User: The target is a universal stress protein from Actinomycetota, and the binder is a 92-residue minibinder.

Target: MTTADLGPVLFAYDGSELAKEAIGEAGRQLAPGRDALVLTVWRPFVVGFVPAGEREFDAAASDQVREAAEETAAQGATLAGTAGFRAQSIAVDAAPTWKGIRDVADDREASLIVLGSHGKSGLTGAFVASVASTLAAHARRSVLIVHKRV

Starting design: MLVFDIIFIGAEGNETDQRIRVKKENEEEFLEEMIIGLESLAEDNNDKELKKETEKFKKEVPKYKEVKDAIEKALEIYEKFGYVKATMREVN

Modelled complex:
């Protein structure tokens, strides 16, 4: 079996520093030259990717959010290129975020899903699962969860 | 018109600063998006407490006389669970 037989590596990418670290780590762990798909999941206002700045909430604002998500994904693909991947980008409108990631991974037959970890501890006195841990619990594909370096 | 100044803390550790203007005619649609956001955050984070509070809030929505009051309650829920830091104000 060659790397040409493997589906793409799917990066869930929101432009955060941890998401950038996840691309870098995958580049260190995986053979160079793998196909990659950098995915930004967005929704016009509240969930997933929300671009900074000022806007009016109306039906036309969806285009602004989509374009920002497309640019974020494109920047991630450039970063993945420097990490050794043959990368393309995609942005999708979906909620919840974990399901958007899973559905794209299934549609594109990704061989590996890569994303950064995060959690919300102490806010309500309980450990709260992240998108990464929720995705890992529901995915039928390999998931690489990258933690912040100490 | 409602004006929101918000910092949005995503489940993947991102933070954004944004200002959103909501005309009165769009307040109902904005509330619907806020509810989708709460449901999505609850599911993404497996947050059973947020899920319960969101379902309770959805049953309360028809009881509000003004949509802006329901929007304010939705924002309180976001802030209680730590997903958003925001202010809301009404402007003429």
């Amino acid at each position: 079996m060659t790397t040409a037989d493997l589906g793409p590596v799917l990066f869930a990418y929101d432009g955060s520093e941890l998401a950038k670290e996840a691309i870098g780590e995958a580049g260190r762990q995986l053979a160079p030259g793998r196909d990659a798909l950098v995915l930004t999941v967005w929704r016009p206002f509240v969930v997933g990717f929300v671009p900074a700045g000022e806007r009016e909430f109306d039906a036309a604002a969806s285009d602004q959010v989509r374009e920002a998500a497309e640019e974020t994904a494109a920047q991630g693909a450039t970063l993945a290129g420097t990490a050794g991947f043959r990368a393309q980008s995609i942005a999708v409108d979906a909620a919840p975020t974990w399901k958007g990631i899973r559905d794209v991974a299934d549609d594109r037959e990704a061989s590996l899903i890569v994303l950064g970890s995060h959690g919300k501890s102490g806010l309500t006195g309980a450990f709260v699962a992240s998108v990464a841990s929720t995705l890992a619990a529901h995915a039928r594909r390999s998931v690489l969860i990258v933690h912040k370096r100490v | 018109m409602l004006v929101f100044d918000i910092i949005f803390i995503g489940a993947e550790g991102n933070e954004t600063d944004q200002r959103i203007r909501v005309k009165k005619e769009n307040e109902e649609e904005f509330l619907e998006e806020m509810i989708i956001g709460l449901e999505s955050l609850a599911e993404d984070n497996n947050d059973k407490e947020l899920k319960k509070e969101t379902e309770k809030f959805k049953k309360e929505v028809p009881k509000y006389k003004e949509v802006k009051d329901a929007i304010e309650k939705a924002l309180e829920i976001y802030e209680k669970f730590g997903y958003v830091k925001a202010t809301m104000r009404e402007v003429n």

How does the binder sit?

Reply: The structures and effects discussed here are computed predictions, unverified by measurement. The binder's second strand pairs, backbone to backbone, with target G53, R55 and F57. Its first helix runs from target F57 past R43 to a patch around P96, T97 and W98. Binder F8, I20 and Y78 cover the hydrophobic target loop that carries F45 and V46.

User: With this design as the baseline, tell me what I to F at position 20 and Y to R at position 83 do to affinity.

Reply: They leave predicted affinity about unchanged, so the baseline stays. The larger F20 keeps the strand's contact with target F45 and also reaches R55, while binder K23 loses its salt bridge to target E56. Loop position 83 makes no lasting contact with either side chain.

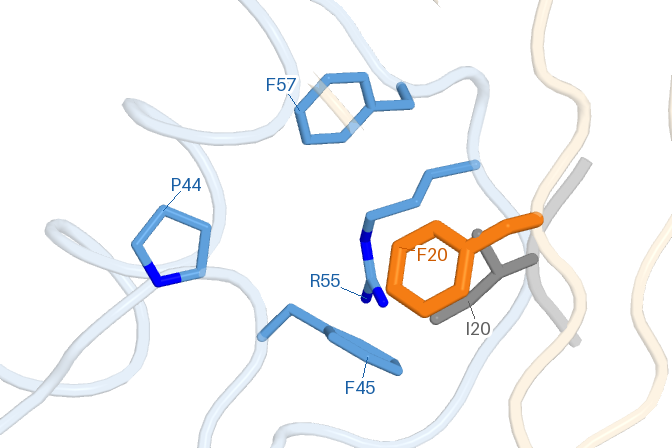
I to F at position 20, near target F45 and R55, with the old side chain gray, the new one orange and target residues blue. Throughout, dashed lines are the polar contacts of just the one model drawn; the text counts only contacts that most of the models share.

User: Where does a variant with D to E at position 17, E to R at position 32, M to K at position 34 and Y to F at position 83 land relative to the baseline?

Reply: On par in the predictions, and it is not kept. Position 17 bonds to target G53 through its backbone, which E does as readily as D. Helix positions 32 and 34 make little or no contact, and F83's new contact with target G122 comes with no net gain.

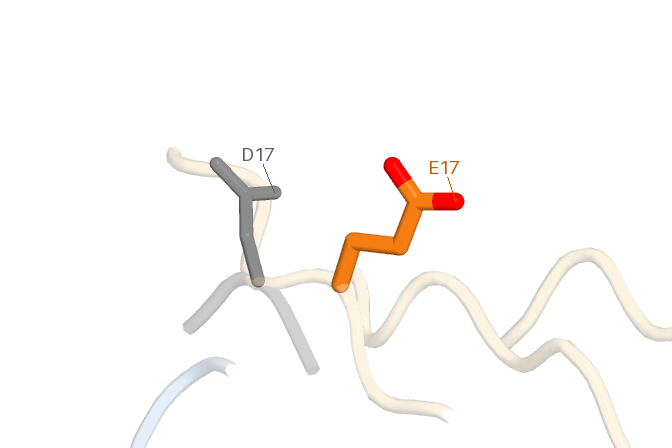
D to E at position 17, with no target residue close enough to be drawn.

User: What happens to affinity when R to Y at position 21 is introduced?

Reply: Predicted affinity falls sharply, and no reliable binding arrangement emerges. Binder R21 sits on the paired strand, forming a salt bridge with target E54 and lying against E56. A rigid, neutral ring probably cannot replace a flexible positive side chain between these acids.

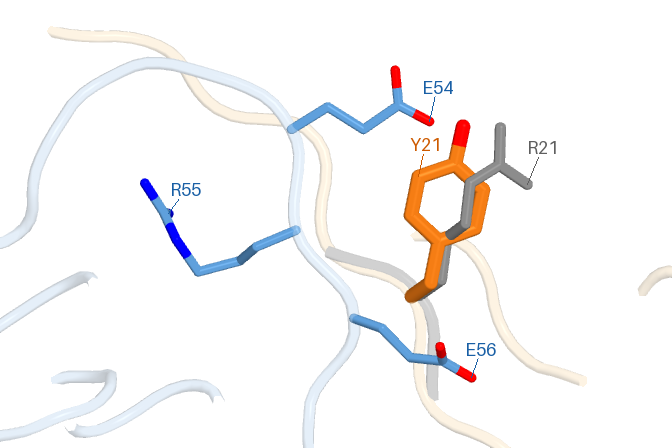
R to Y at position 21, laid onto the earlier design's pose, with target E54, R55 and E56.

User: Assess whether affinity is gained or lost with Q to L at position 18, R to D at position 21, S to T at position 40 and Y to F at position 83.

Reply: It is predicted to be lost. D21 keeps the backbone pairing but gives up the salt bridge, putting negative charge near target E54 and E56. L18 cannot form the old hydrogen bond to target R55, while T40 retains the helix's contacts with target V47 and P96. Position 21 is a reasonable suspect after the previous trial, though it is not isolated here.

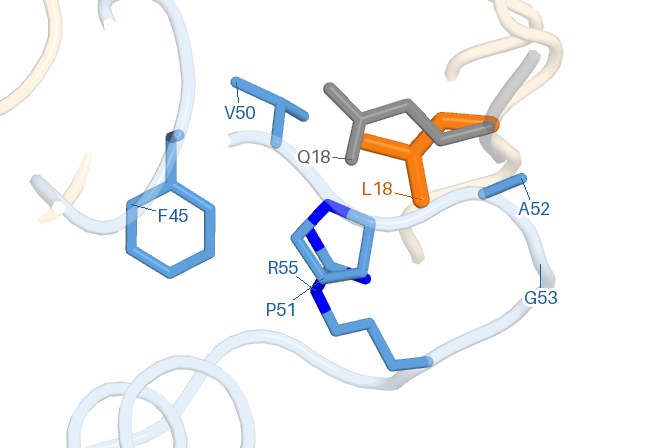
Q to L at position 18, with target V50, P51 and R55 among the residues drawn.

User: Is binding diminished by D to E at position 47?

Reply: No, predicted binding is undiminished, but no better, so the baseline stays. This loop position has no sustained contact with the target before or after, and the charge is the same.

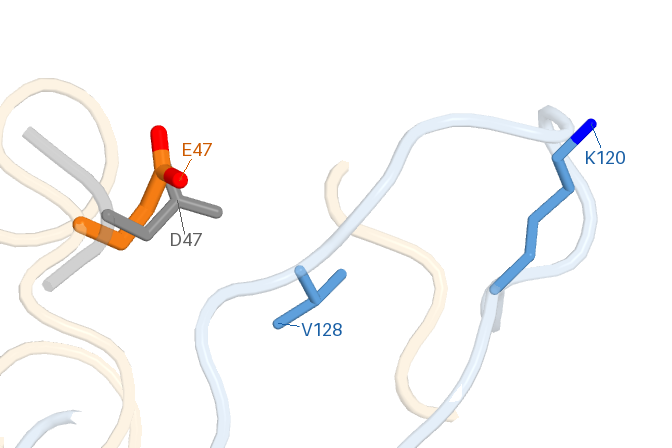
D to E at position 47, with target K120 and V128.

User: Is L to K at position 41 bad news for binding?

Reply: No, it is predicted to be good news, and this becomes the baseline. L41, in the first helix, has no consistent contact, and K41 only grazes target V46 and V47. Binder Q18 gains contacts with target P51, but its hydrogen bond there also appears in trials with no improvement. The contacts do not clearly explain the gain.

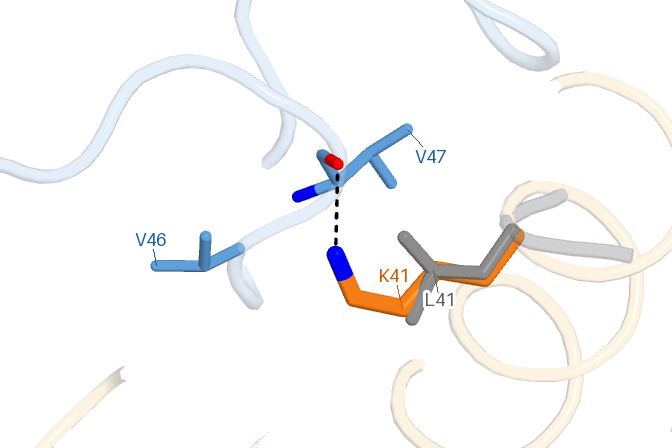
L to K at position 41, beside target V46 and V47.

User: Tell me what E to L at position 29 does to affinity.

Reply: It lowers predicted affinity, so it is dropped. Like E29, L29 rests against target F57 from the first helix, and it adds A59. Extra hydrophobic contact does not help here; perhaps this spot suits a longer side chain with a polar tip.

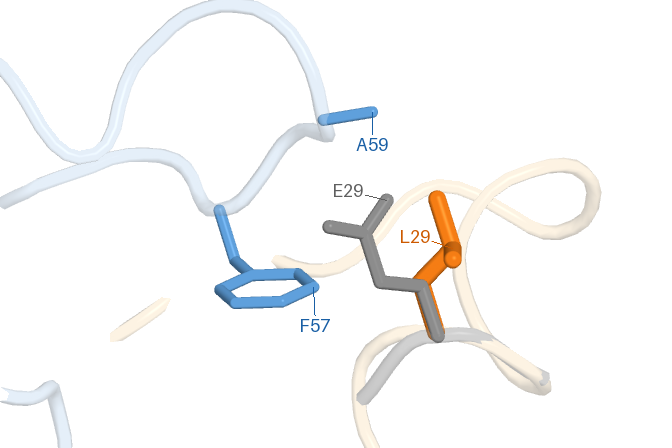
E to L at position 29, beside target F57 and A59.

User: Where does R to K at position 19 land relative to the baseline?

Reply: It is predicted to be on par, and is not kept. K19 preserves the backbone hydrogen bonds to target G53 and R55 and the contact with E54. Either long, positive side chain seems to suit this acidic neighbor.

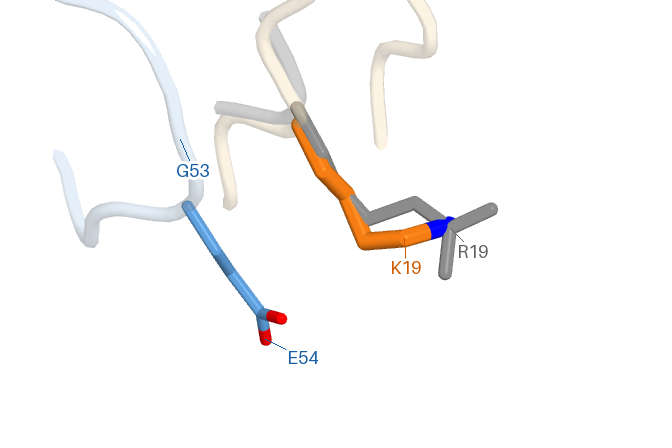
R to K at position 19, beside target G53 and E54.

User: What happens with E to D at position 12, E to M at position 29, I to F at position 36 and E to Q at position 43?

Reply: Predicted affinity falls steeply, and the binder has no dependable placement. In the baseline, binder E43 hydrogen-bonds to target W98 and E29 lies against target F57, while E12 and I36 only skim the surface. Removing the charge at 43 or adding bulk at 36 could disturb the helix's fit, but the mutations cannot be separated.

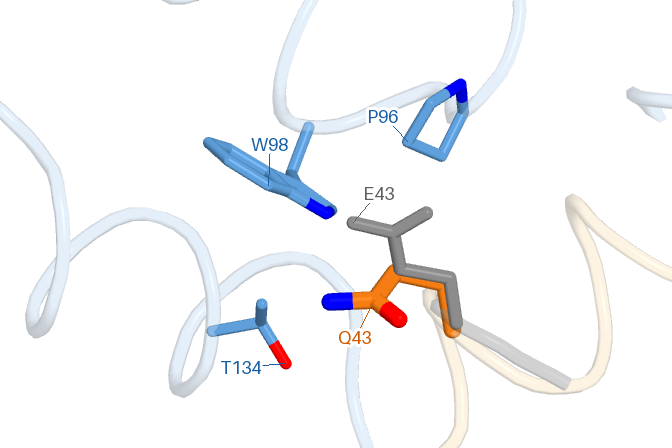
E to Q at position 43, near target P96, W98 and T134.

User: Assess D to K at position 17, Q to N at position 18, N to H at position 26 and F to T at position 30.

Reply: This variant is predicted to lose much affinity. The strand's backbone bonds to target G53 disappear, and the shorter N18 loses the bond to target P51. H26 lacks N26's hydrogen bond to the target F57 backbone, and the small T30 hardly reaches target F45 and F57, which F30 covers. Both the strand pairing and the aromatic packing loosen, with no single mutation clearly responsible.

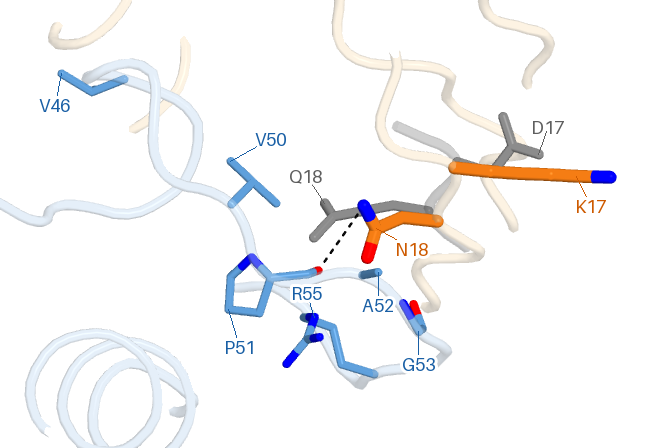
Q to N at position 18 and D to K at position 17, near target V50, P51, G53 and R55.

User: Is binding diminished by E to K at position 29 with E to M at position 79?

Reply: No, predicted binding is enhanced, and both enter the baseline. K29 keeps the contact with target F57, although its charge comes close to target R43, which would normally be unfavorable. Position 79, in the third helix, has no regular contact either way. K29 fits the idea of a long, polar-tipped side chain, but the contacts neither explain the gain nor assign it to one mutation.

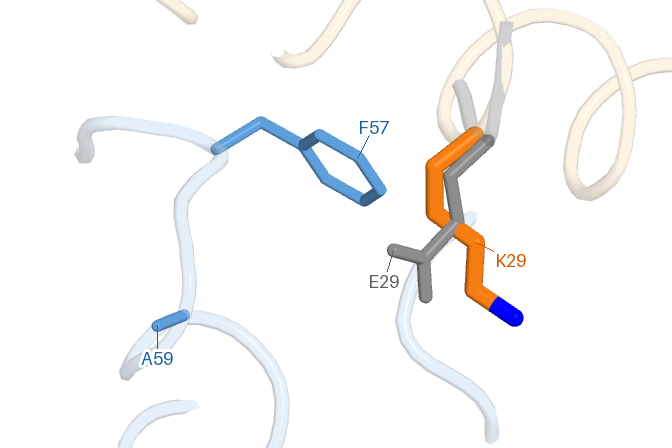
E to K at position 29, beside target F57 and A59.

User: Are R to D at position 19, I to Q at position 20, E to M at position 33 and D to M at position 44 bad news?

Reply: Yes, very bad news in the predictions, with no credible bound arrangement. D19 brings an acid to the position beside target E54, and Q20 replaces a hydrophobic partner of target F45. M33 cannot form the salt bridge to target R43, and M44 lacks the carboxylate that hydrogen-bonds to target T97 and the backbone of T97 and W98. Any of these could contribute.

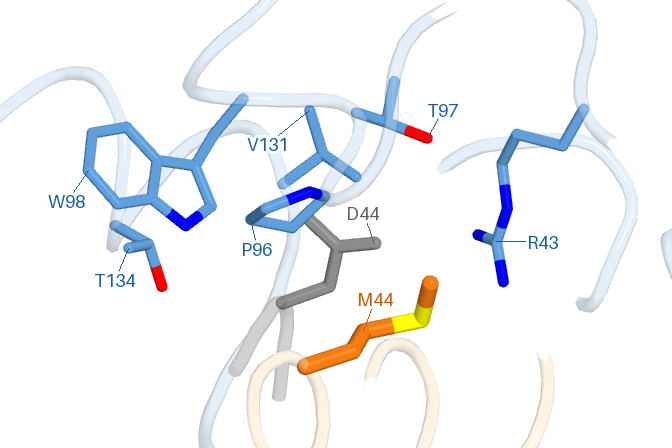
D to M at position 44, with target P96, T97, W98 and V131 among the residues drawn.

User: Tell me what D to K at position 17 and R to K at position 19 do to affinity.

Reply: They leave predicted affinity about the same, and neither is kept. Both positions retain their backbone bonds, and K19 still touches target E54. This suggests that K17 alone does not account for the earlier loss of pairing with target G53.

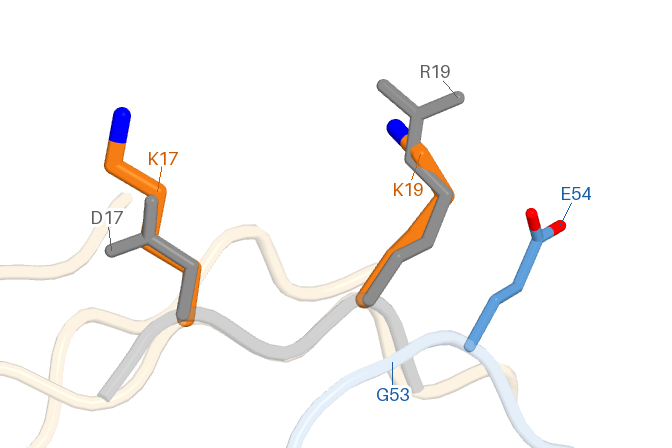
R to K at position 19 and D to K at position 17, near target G53 and E54.

User: Where do A to L at position 11 and E to I at position 43 land relative to the baseline?

Reply: Far below it in the predictions. L11 still touches target H118 from its loop, while I43 keeps target P96 but loses W98. The branched hydrocarbon cannot accept a hydrogen bond from that tryptophan, which may matter, though the added bulk at 11 could also be responsible.

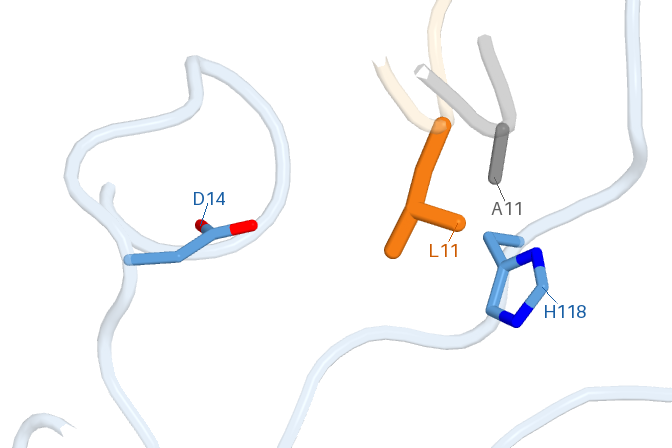
A to L at position 11, near target D14 and H118.

User: What happens with N to Q at position 14, N to F at position 45, K to P at position 48 and E to Q at position 76?

Reply: Predicted affinity rises, and all of them join the baseline. In the first helix, N45 only brushes the target around S130, whereas the broad ring of F45 settles against that residue. Q14 lightly touches target S16, P48 and Q76 make no lasting contact, and binder E12 gains contact with target H118. The new ring is a plausible contributor, but is not tested alone.

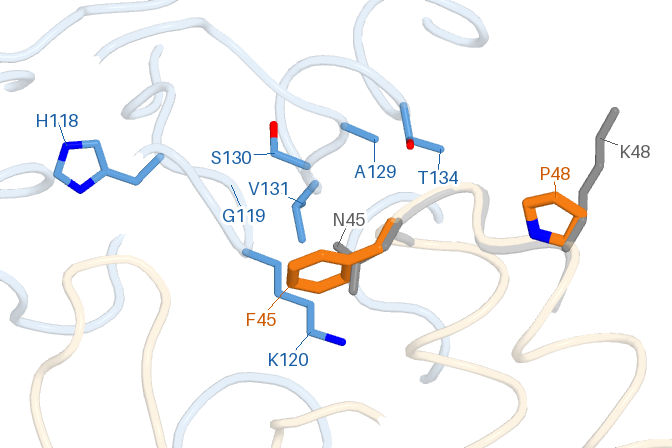
N to F at position 45 and K to P at position 48, with target K120, S130 and V131 among the residues drawn.

User: Which design is best overall?

Reply: This last one, carrying Q14, K29, K41, F45, P48, Q76 and M79. It is predicted to bind far better than the starting design, with a confidently modelled interface.

Final design: MLVFDIIFIGAEGQETDQRIRVKKENEEKFLEEMIIGLESKAEDFNDPELKKETEKFKKEVPKYKEVKDAIEKALQIYMKFGYVKATMREVN

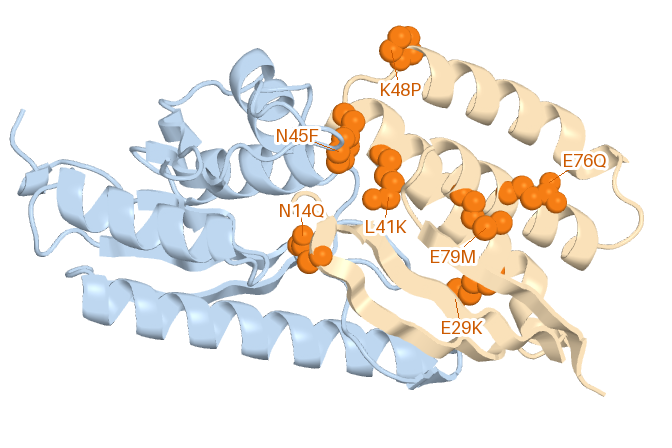
The final complex, with the target pale blue, the binder pale orange and side chains that differ from the start as orange spheres.

User: What does this target want from a binder?

Reply: The predictions favor a strand, binder positions 17 to 21, paired with target G53, R55 and F57. R21 beside target E54 and E56 has the clearest support. Position 19 accepts R or K, position 17 tolerates either charge, and Q18 supplies hydrogen bonds. Hydrophobic F8, I20, F30 and Y78 cover target F45, V46 and F57, with N26 bonding to the F57 backbone.

Along the helix, the favored designs keep E33 against target R43, and E43 and D44 at target T97 and W98, though the evidence comes from combined mutations. K is favored over L at 41, and the best design also has K29 and F45.

The predictions argue against Y at 21 and L at 29. Less certainly, they discourage acids facing target E54, a small residue at 30, and hydrophobic replacements for the helix's acidic anchors.